Editing an antibody Fv against the bacterial UPF0311 protein GCU56_00640

The starting design is an antibody Fv that straddles a proline-containing loop of the bacterial UPF0311 protein GCU56_00640, with the heavy chain reaching toward neighboring strands and the light chain toward helical segments. The structures and outcomes described here come from a structural model, so they are plausible predictions that no experiment has checked.

Target sequence: MGRRCPARPGAGCELPGRELSGGRAGSLGPAGAPGGPVTVAPPPLTHVLHLEVTVDPPIEIGPTPAGQRRVIPITGGTVSGLLTGRVLPGGADFQVVRTETETVAEARYVLESDEGETVYVENLGLRTGSAEDIARLRQDLPVDPARIYFRSTPRFETTAPRLAALTSHVFVGSGVRHPAGVVFDFFQVG

Starting design: VH: QVQLVQSGAEVKKPGASVKVSCKASGYTSVLYDIHWVRQAPGQGLEWMGYIDMANDKTKYAQNFQDRVTMTRDTSISTAYMELSRLRSDDTAVYYCARFDHISDNYGFDYWGQGTTVTVSS VL: DIVMSQSPSSLSASVGDRVTITCKSSQSLQVKNSDKNFLAWYQQKPGKSPKLLIYWASSLASGVPDRFSGSGSGTDFTLTISSLQPEDFATYYCQQYYDLYTFGQGTKLEIK

Predicted structure:
């Protein structure tokens, strides 16, 4: 079962389109012949945007059938990388605290480049950690960032021609939540 | 470049108050707490408290609870520390510092230049 | 409040010496289920603001030479300078950030 994949664990992998033109099914005798399904190589991640997003205190709606509902107004911030500019005020993070260890975040906002280009962002995220670490984070106490899982799948809409890749690719985000805001880094998949 | 610039030296009489400013630049100031740390002549560092720059929340060291007030003005990225009912043993250099919760460097990564406050009759 | 105690209060050493400074907390600073501890080390030269050296007890801050290292866990911590340089003569402070942000009393390192 299995096949030889040259990909390194945790690292990017060269795209397979140029490698195995010389396949070697015959090089693995009976003891080593792979017999299982071939897995697709993991796509590389390329950093594209760094965001520092500032917020107001949460508006607490309270317990609903979906969980503890919160809406966190976005007041501004900065963006750099593929574009340089600011986070416009007027967006929000529409959160559901599902359990004491799990929060679903859905942020919607606009980025504006220094050149005046605009990008609409929908950023769906999941934040998990122990109840103790999450309680420390909410009290503005230090928490080891490795103990808080905060990942997202941002989507973008823009008419700016130089930013067209934002609308034609899949992205993931890695975030650090602070009581006063959030820092996100966005990566293009593949 | 990250920078914290404090107001100038002060000379006060016992019983007065002093208000020291700390202006932040080169970063998004509301994402970092500003702390105040003092150092009396020939002595060590003494943590006084902090203010959350985004929501005005404060925590003070027990020794200063009754006499210190920390405030901020986010429109100019400035934190303030006011110490009232000054005594001669409040003579010290007062530092502001930011605590980095965001990058991989946890700790007081940038400090102001210090403000000398002298309390004498 | 968590009390931080440093030892020694001062010491003299020569360029090239290996130096150790210790710090003890009144409570455990260990991150639950982790090797990390809520402890930082700072260097301060006369007339200057403190400089961050070490965080999480053993992680080297950006731009700090690798002759500096931190070790220890729980309540007992050590800062080590493996080969003392002329620019290392300063006062060193430990600082906890588990609950509030208290400093040790300092250790002055002087040239012999």
């Amino acid at each position: 079962m299995g096949r030889r994949c040259p990909a390194r664990p945790g690292a990017g992998c060269e795209l397979p389109g140029r490698e195995l033109s010389g396949g070697r099914a015959g090089s693995l005798g009976p003891a080593g012949a792979p017999g299982g399904p071939v897995t697709v190589a993991p796509p590389p991640l390329t950093h594209v945007l760094h965001l520092e997003v500032t917020v107001d205190p949460p508006i607490e709606i309270g317990p609903t059938p979906a969980g503890q509902r919160r809406v966190i107004p976005i007041t501004g911030g900065t963006v750099s990388g593929l574009l340089t500019g600011r986070v416009l005020p007027g967006g929000a993070d529409f959160q559901v605290v599902r359990t004491e260890t799990e929060t679903v975040a859905e942020a919607r906002y606009v980025l504006e480049s220094d050149e005046g280009e605009t990008v609409y962002v929908e950023n769906l995220g999941l934040r998990t950690g122990s109840a103790e670490d999450i309680a420390r984070l909410r009290q503005d106490l230090p928490v080891d960032p490795a103990r808080i899982y905060f990942r997202s799948t941002p989507r973008f809409e823009t008419t700016a021609p130089r930013l067209a890749a934002l609308t034609s690719h899949v992205f993931v985000g890695s975030g650090v939540r602070h009581p006063a805001g959030v820092v996100f880094d966005f990566f293009q998949v593949g | 470049q990250v920078q914290l610039v404090q107001s100038g030296a002060e000379v006060k009489k016992p019983g007065a108050s002093v208000k020291v400013s700390c202006k932040a630049s080169g970063y998004t100031s509301v994402l970092y707490d500003i702390h105040w740390v003092r150092q009396a002549p020939g002595q060590g560092l003494e943590w006084m408290g902090y203010i959350d720059m985004a929501n005005d929340k404060t925590k003070y060291a027990q020794n200063f609870q009754d006499r210190v007030t920390m405030t901020r003005d986010t429109s100019i990225s400035t934190a303030y520390m006011e110490l009232s009912r000054l005594r001669s043993d409040d003579t010290a250099v007062y530092y502001c510092a930011r605590f980095d919760h965001i990058s991989d460097n946890y700790g007081f990564d940038y400090w102001g230049q210090g403000t000398t406050v002298t309390v004498s009759s | 409040d968590i009390v931080m105690s440093q030892s020694p209060s001062s010491l003299s050493a020569s360029v090239g010496d290996r130096v150790t400074i210790t710090c003890k907390s009144s409570q455990s600073l260990q991150v639950k289920n982790s090797d990390k501890n809520f402890l930082a080390w700072y260097q301060q030269k006369p007339g200057k603001s403190p400089k961050l050296l070490i965080y999480w007890a053993s992680s080297l801050a950006s731009g700090v030479p690798d002759r500096f290292s931190g070790s220890g866990s729980g309540t007992d911590f050590t800062l080590t300078i493996s080969s003392l340089q002329p620019e290392d003569f300063a006062t060193y402070y430990c600082q906890q950030y588990y609950d509030l942000y208290t400093f040790g009393q300092g250790t002055k390192l002087e040239i012999k």

Numbering runs sequentially along each chain, with no antibody scheme. Binder residues are marked heavy or light, and all others belong to the target.

At the center is target P142, surrounded by heavy F99 and Y106 and light F38, Y97 and Y101. The light chain meets a charged surface, where light K32 pairs with target E132, light K36 pairs with target D144, and light Y98 lies against target R136. On the other side, heavy CDR-H1 rests on target E52, T54 and the turn following H178. Heavy D33 and D52 sit near target D140, which shares their charge.

Round 1. Light Y98→G is computed to be strongly unfavorable. In the start, this CDR-L3 tyrosine lies against target R136 and hydrogen bonds to it through the backbone. With glycine, the complex has no reliable predicted arrangement. Loss of the ring and a looser loop are both plausible causes, and the start remains the current lead.

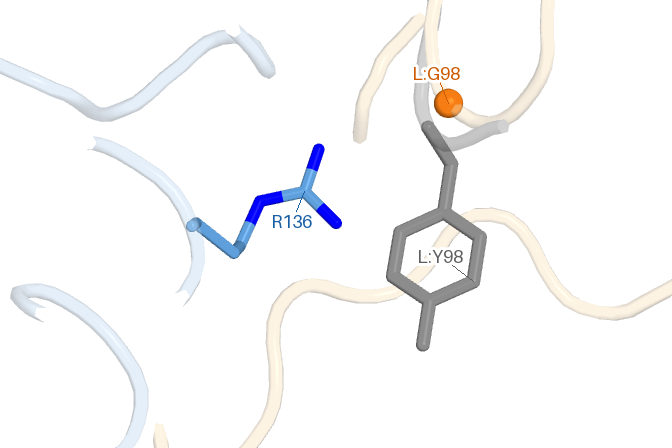
Light Y98→G beside target R136, with the old side chain in gray, the new residue in orange and the target in blue. Each close-up shows one of several predicted models, with close polar atoms joined by dashes; some don't hold up in repeat predictions, and the text doesn't count them.

Round 2. Heavy Y106→W comes out as unfavorable. The CDR-H3 tyrosine contacts target P142 and P145 and hydrogen bonds to the backbone of V143. Tryptophan covers the same stretch without that bond, and the binder shifts on the target, suggesting that the larger ring fits awkwardly.

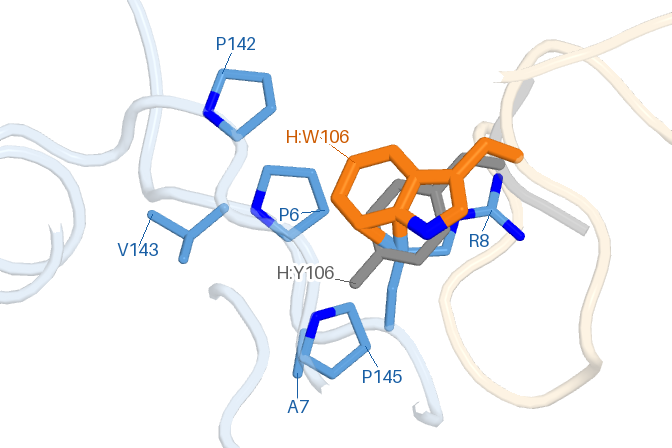
Heavy Y106→W near target P142, V143 and P145, with the old binder overlaid on the new pose.

Round 3. Together, heavy A54→V/light W56→N are computed to be very unfavorable. Heavy A54 in CDR-H2 originally touches target A180, while light W56 in CDR-L2 covers target V143 and D144. The edited binder cannot be placed with confidence. Crowding by valine or loss of the broad indole surface could be responsible, but the pair does not separate them.

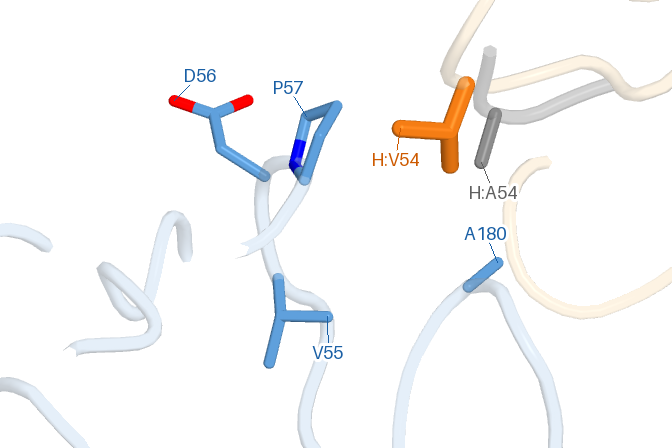
Heavy A54→V with target V55, D56, P57 and A180.

Round 4. Light N33→D makes no appreciable computed difference. Both asparagine and aspartate only graze target R147 from CDR-L1, so the new charge is probably too peripheral to form a useful pair. The edit is not kept.

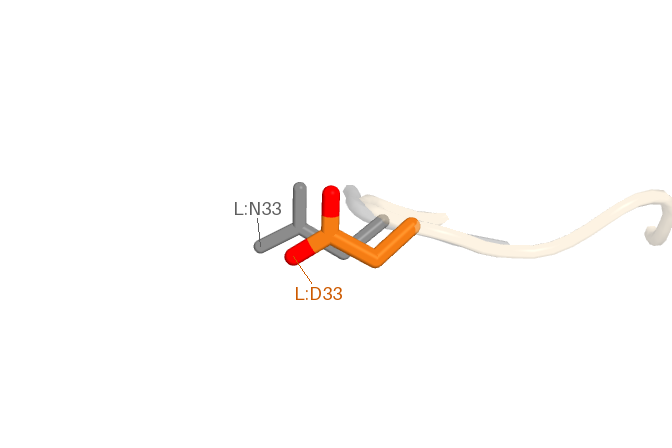
Light N33→D, with the old binder overlaid on the new pose and no target residue near enough to show.

Round 5. The pair heavy H101→Y/light V31→W is computed to be unfavorable. Heavy Y101 contacts target H178 just as the histidine does. Light W31 gives up target R147 for E132 and R136 and hydrogen bonds to D133. Nearby backbone hydrogen bonds rearrange, light Y98 loses its packing against target R136, and light Y101 leaves target P142. The bulky tryptophan may be unsettling the light chain's fit, although neither edit is tested alone.

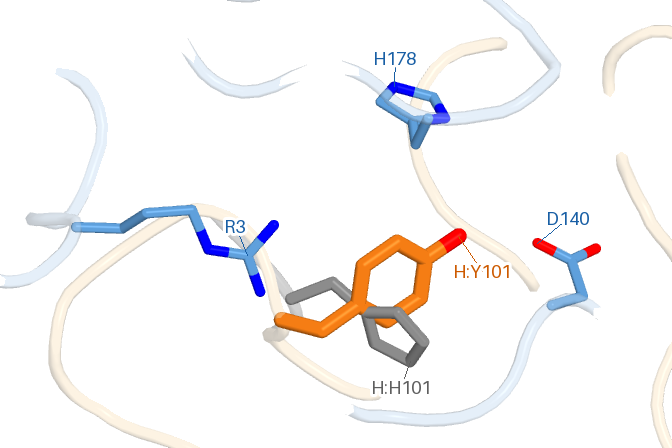
Heavy H101→Y near target D140 and H178, with the old binder overlaid on the new pose.

Round 6. Heavy L31→H is computed to be neutral. Histidine keeps the contact with target E52 and the backbone bond to H178, but exchanges leucine's contacts with A180 and G181 for packing and further hydrogen bonding at H178. Heavy K57 gains a salt bridge to target D140 as light K32 loses its bridge to target E132. These trades seem to cancel, and leucine stays.

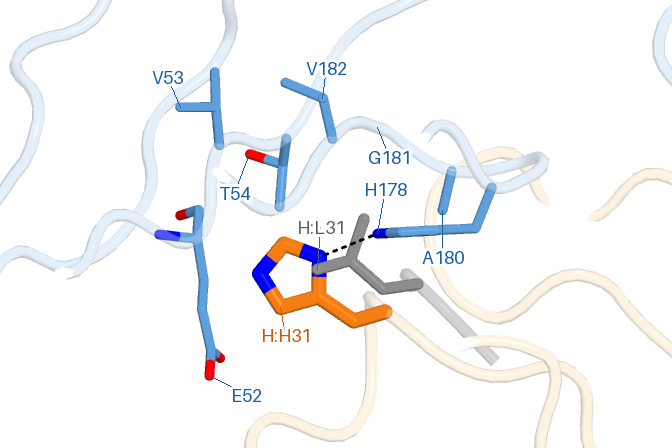
Heavy L31→H among target E52, T54, H178, A180 and G181.

Round 7. For heavy I102→T, the computed effect is favorable. Isoleucine in CDR-H3 rests against target V183, whereas the smaller, polar threonine only brushes P145 and H178. Heavy Y32 replaces heavy H101 against target H178, and heavy D33 is no longer close to target D140. The benefit may therefore come from the neighbors resettling with less repulsion. This design becomes the current lead.

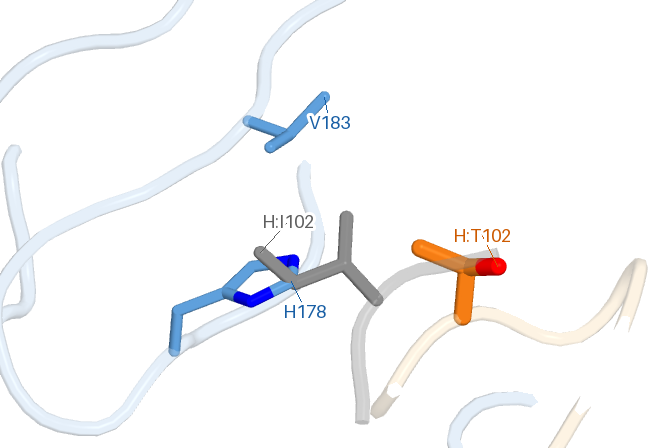
Heavy I102→T with target H178 and V183.

Round 8. Heavy N55→L leaves the prediction essentially unchanged. Leucine turns a glancing contact with target P57 into real packing, but that extra nonpolar contact at the rim apparently adds little. The current lead keeps asparagine.

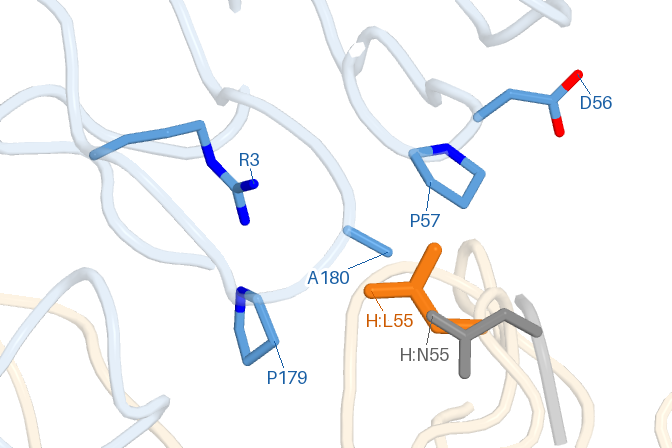
Heavy N55→L near target D56, P57, P179 and A180.

Round 9. Light V31→E is computed to be markedly unfavorable. Glutamate preserves valine's packing against target R147 and even adds a salt bridge to it, but it also brings negative charge close to target D133 and D144. Repulsion from those aspartates probably outweighs the new pair, a reminder to look at everything around a prospective charge partner.

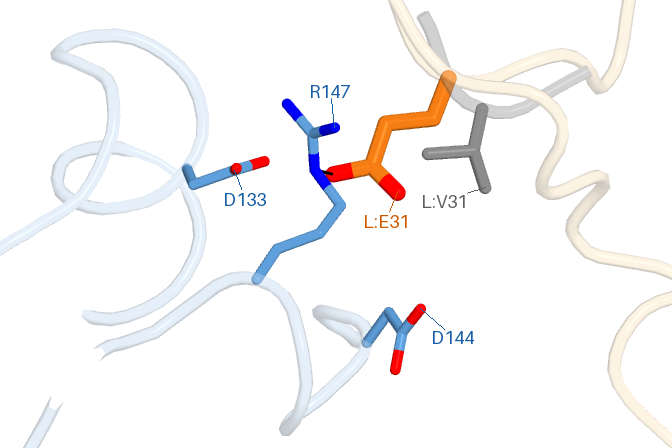
Light V31→E with target D133, D144 and R147.

Round 10. Light Y101→W is neutral in the model. Either aromatic ring lies against target P142, so this CDR-L3 position seems to have room for the larger one without profiting from it. The current lead is unchanged.

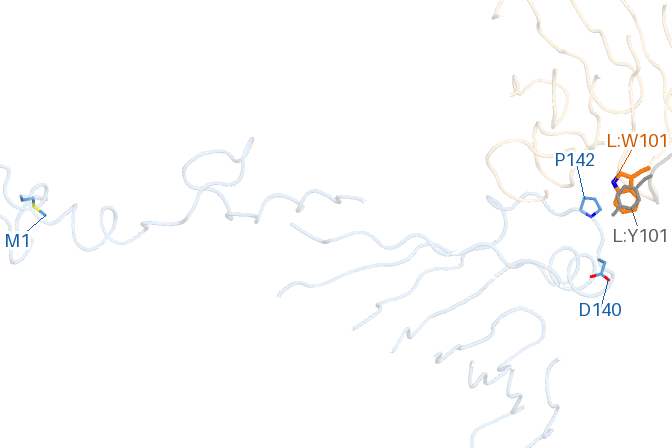
Light Y101→W near target D140 and P142.

Round 11. With heavy N55→E, the computed result is level with the current lead. Glutamate makes fuller contact with target P57 than asparagine does, while heavy A54 loses target A180. As with leucine here, reaching the proline brings no net gain, and the edit is dropped.

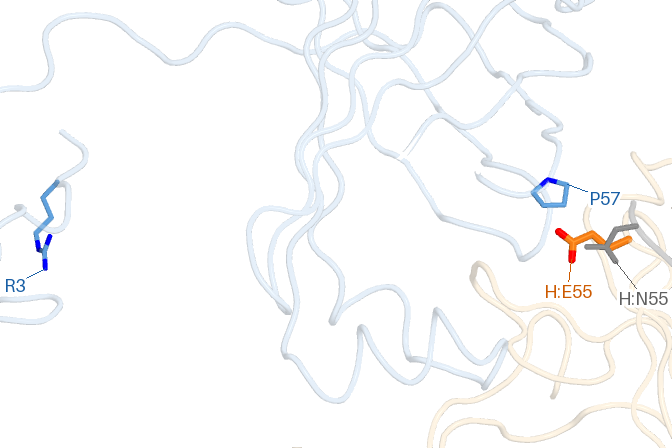
Heavy N55→E with target R3 and P57.

Round 12. Heavy Y106→F is computed to be favorable and joins heavy T102 in the current lead. Phenylalanine retains the packing against target P142, V143 and P145, giving up only the hydrogen bond to the V143 backbone. That bond may not repay the cost of taking a hydroxyl out of water. Since tryptophan also loses the bond but is unfavorable, the site appears to prefer a compact, nonpolar ring.

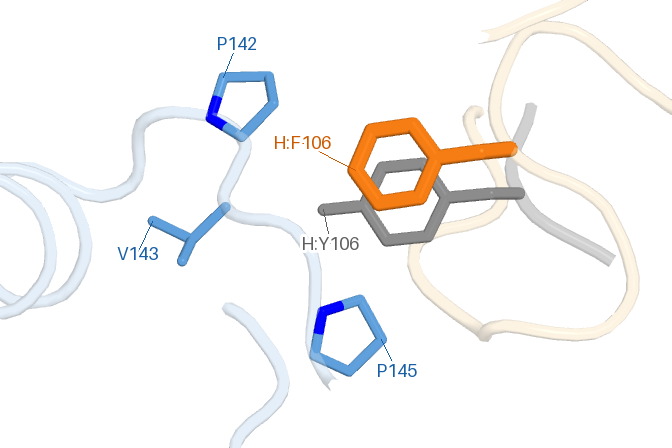
Heavy Y106→F beside target P142, V143 and P145.

Round 13. The model finds heavy D52→L favorable. The CDR-H2 aspartate sits near the similarly charged target D140, and leucine removes that pairing while settling against target P179. Relief of repulsion and new nonpolar contact probably both help, even though light K32 loses its salt bridge to target E132. The edit is carried forward.

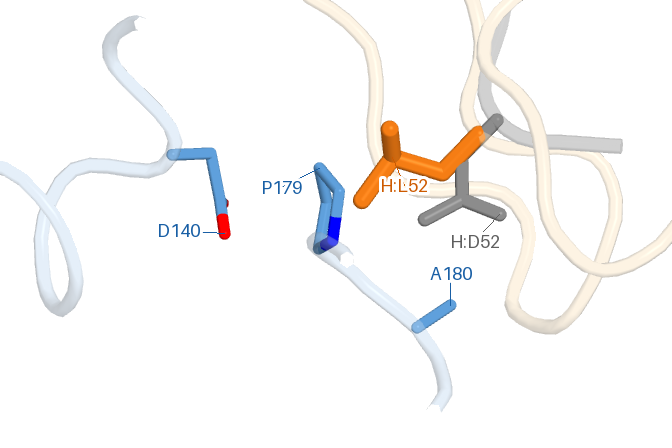
Heavy D52→L with target D140, P179 and A180.

Round 14. Heavy L31→D is computed to have little net effect. In the current lead, leucine contacts target E52, T54 and G181. Aspartate stays against E52 despite their matching charges and makes a backbone hydrogen bond to target H178, while heavy H101 gains contact with target P142 and H178. Those gains may offset the repulsion and lost packing. Leucine is retained.

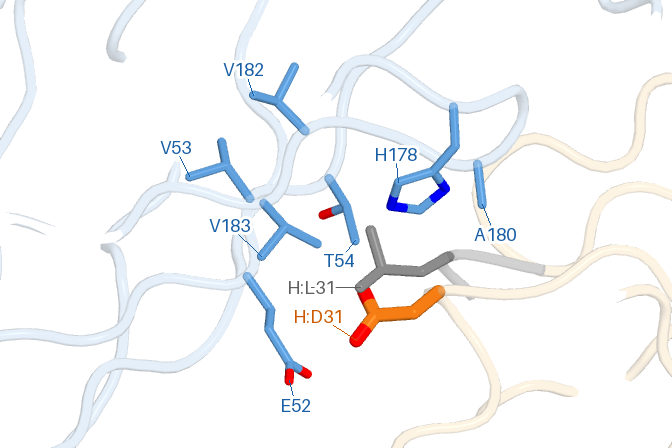
Heavy L31→D among target E52, T54, H178 and A180.

Round 15. Combining heavy K57→Y/light W56→H is computed to be highly unfavorable. Heavy K57 forms a salt bridge with target D140, which tyrosine scarcely reaches. Light W56 covers target V143 and D144, whereas histidine only skims D144. Light K36 and Y98 also lose packing, and new light chain contacts with target E132, P142 and R147 evidently do not compensate. Both rounds that replace light W56 fare very poorly, but each includes another edit, so its importance remains an inference.

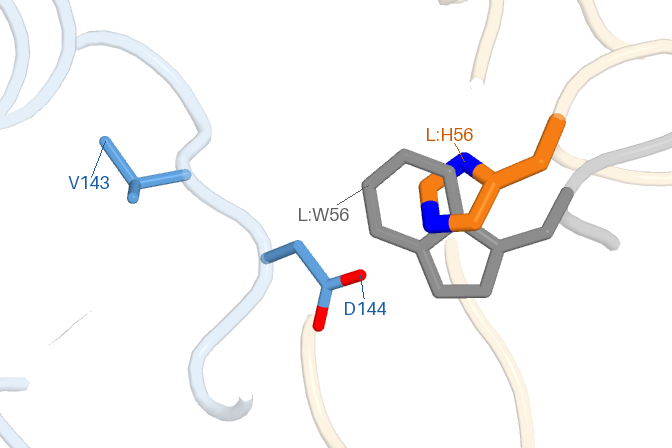
Light W56→H beside target V143 and D144.

Round 16. Heavy T28→Q comes out as neutral and is not adopted. Glutamine hydrogen bonds to target E52 as threonine does, so the longer polar side chain appears to do the same job in CDR-H1.

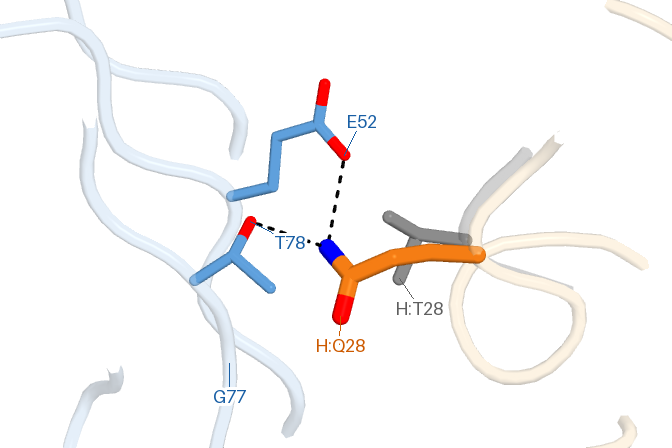
Heavy T28→Q with target E52, G77 and T78.

Round 17. Heavy T28→R/light Y101→W is computed to be favorable, and both edits are kept. Arginine gives up threonine's hydrogen bond to target E52 and finds no lasting partner. Heavy S29 takes over that bond, and heavy L31 gains contact with target H178 and V182. Light W101 stays against target P142, while heavy F106 and light W56 lose target V143. The tryptophan was neutral alone in an earlier lead, which suggests a resettling of CDR-H1 or a joint effect, but arginine's own contacts do not explain the gain.

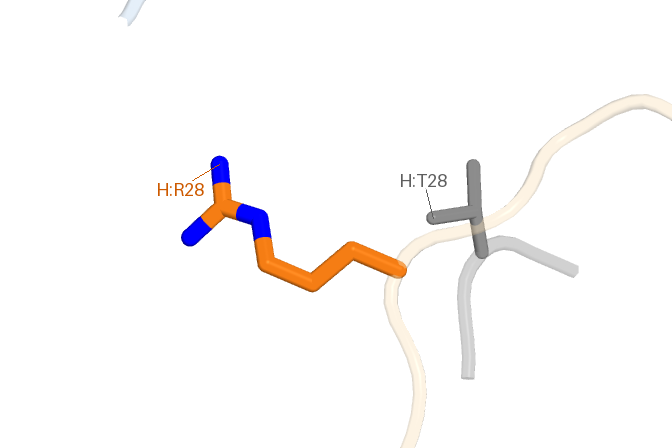
Heavy T28→R, with the old binder overlaid on the new pose and no target residue near enough to show.

The best design overall carries heavy T28→R/D52→L/I102→T/Y106→F and light Y101→W. It is computed to be far more favorable than the start, and its interface is predicted with confidence.

Final design: VH: QVQLVQSGAEVKKPGASVKVSCKASGYRSVLYDIHWVRQAPGQGLEWMGYILMANDKTKYAQNFQDRVTMTRDTSISTAYMELSRLRSDDTAVYYCARFDHTSDNFGFDYWGQGTTVTVSS VL: DIVMSQSPSSLSASVGDRVTITCKSSQSLQVKNSDKNFLAWYQQKPGKSPKLLIYWASSLASGVPDRFSGSGSGTDFTLTISSLQPEDFATYYCQQYYDLWTFGQGTKLEIK

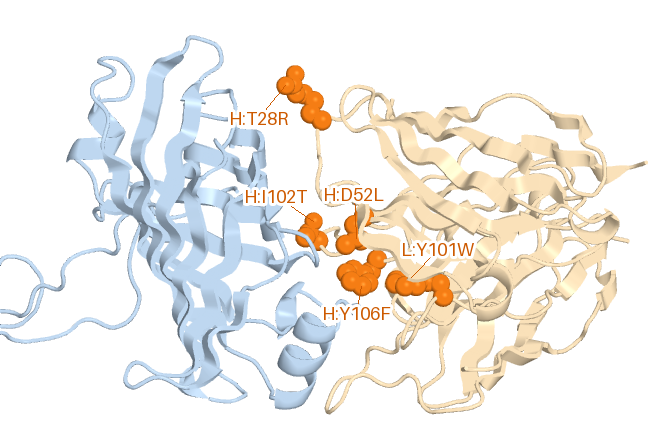
The whole final complex, with the target in pale blue, the binder in pale orange and the side chains that differ from the start as orange spheres.

What the predictions favor against this target is an aromatic enclosure for P142, supplied by heavy F99, H101 and F106 and light F38, Y97 and W101. Phenylalanine is the preferred ring at heavy 106, while light 101 accepts tyrosine or tryptophan. Beside this core, they favor a nonpolar side chain at heavy 52 against target P179 and the smaller threonine over isoleucine at heavy 102. Heavy 28, 31 and 55 are more forgiving.

On the charged surface, the predictions support keeping light Y98 against target R136 and, less certainly, light W56 against target D144 and heavy K57 paired with target D140. Light K36 also retains its salt bridge to target D144, though it is never edited. The things to avoid are acidic side chains at heavy 52 or light 31, where target aspartates lie close, and extra bulk at heavy 106 and possibly light 31, where a small, uncharged valine serves well.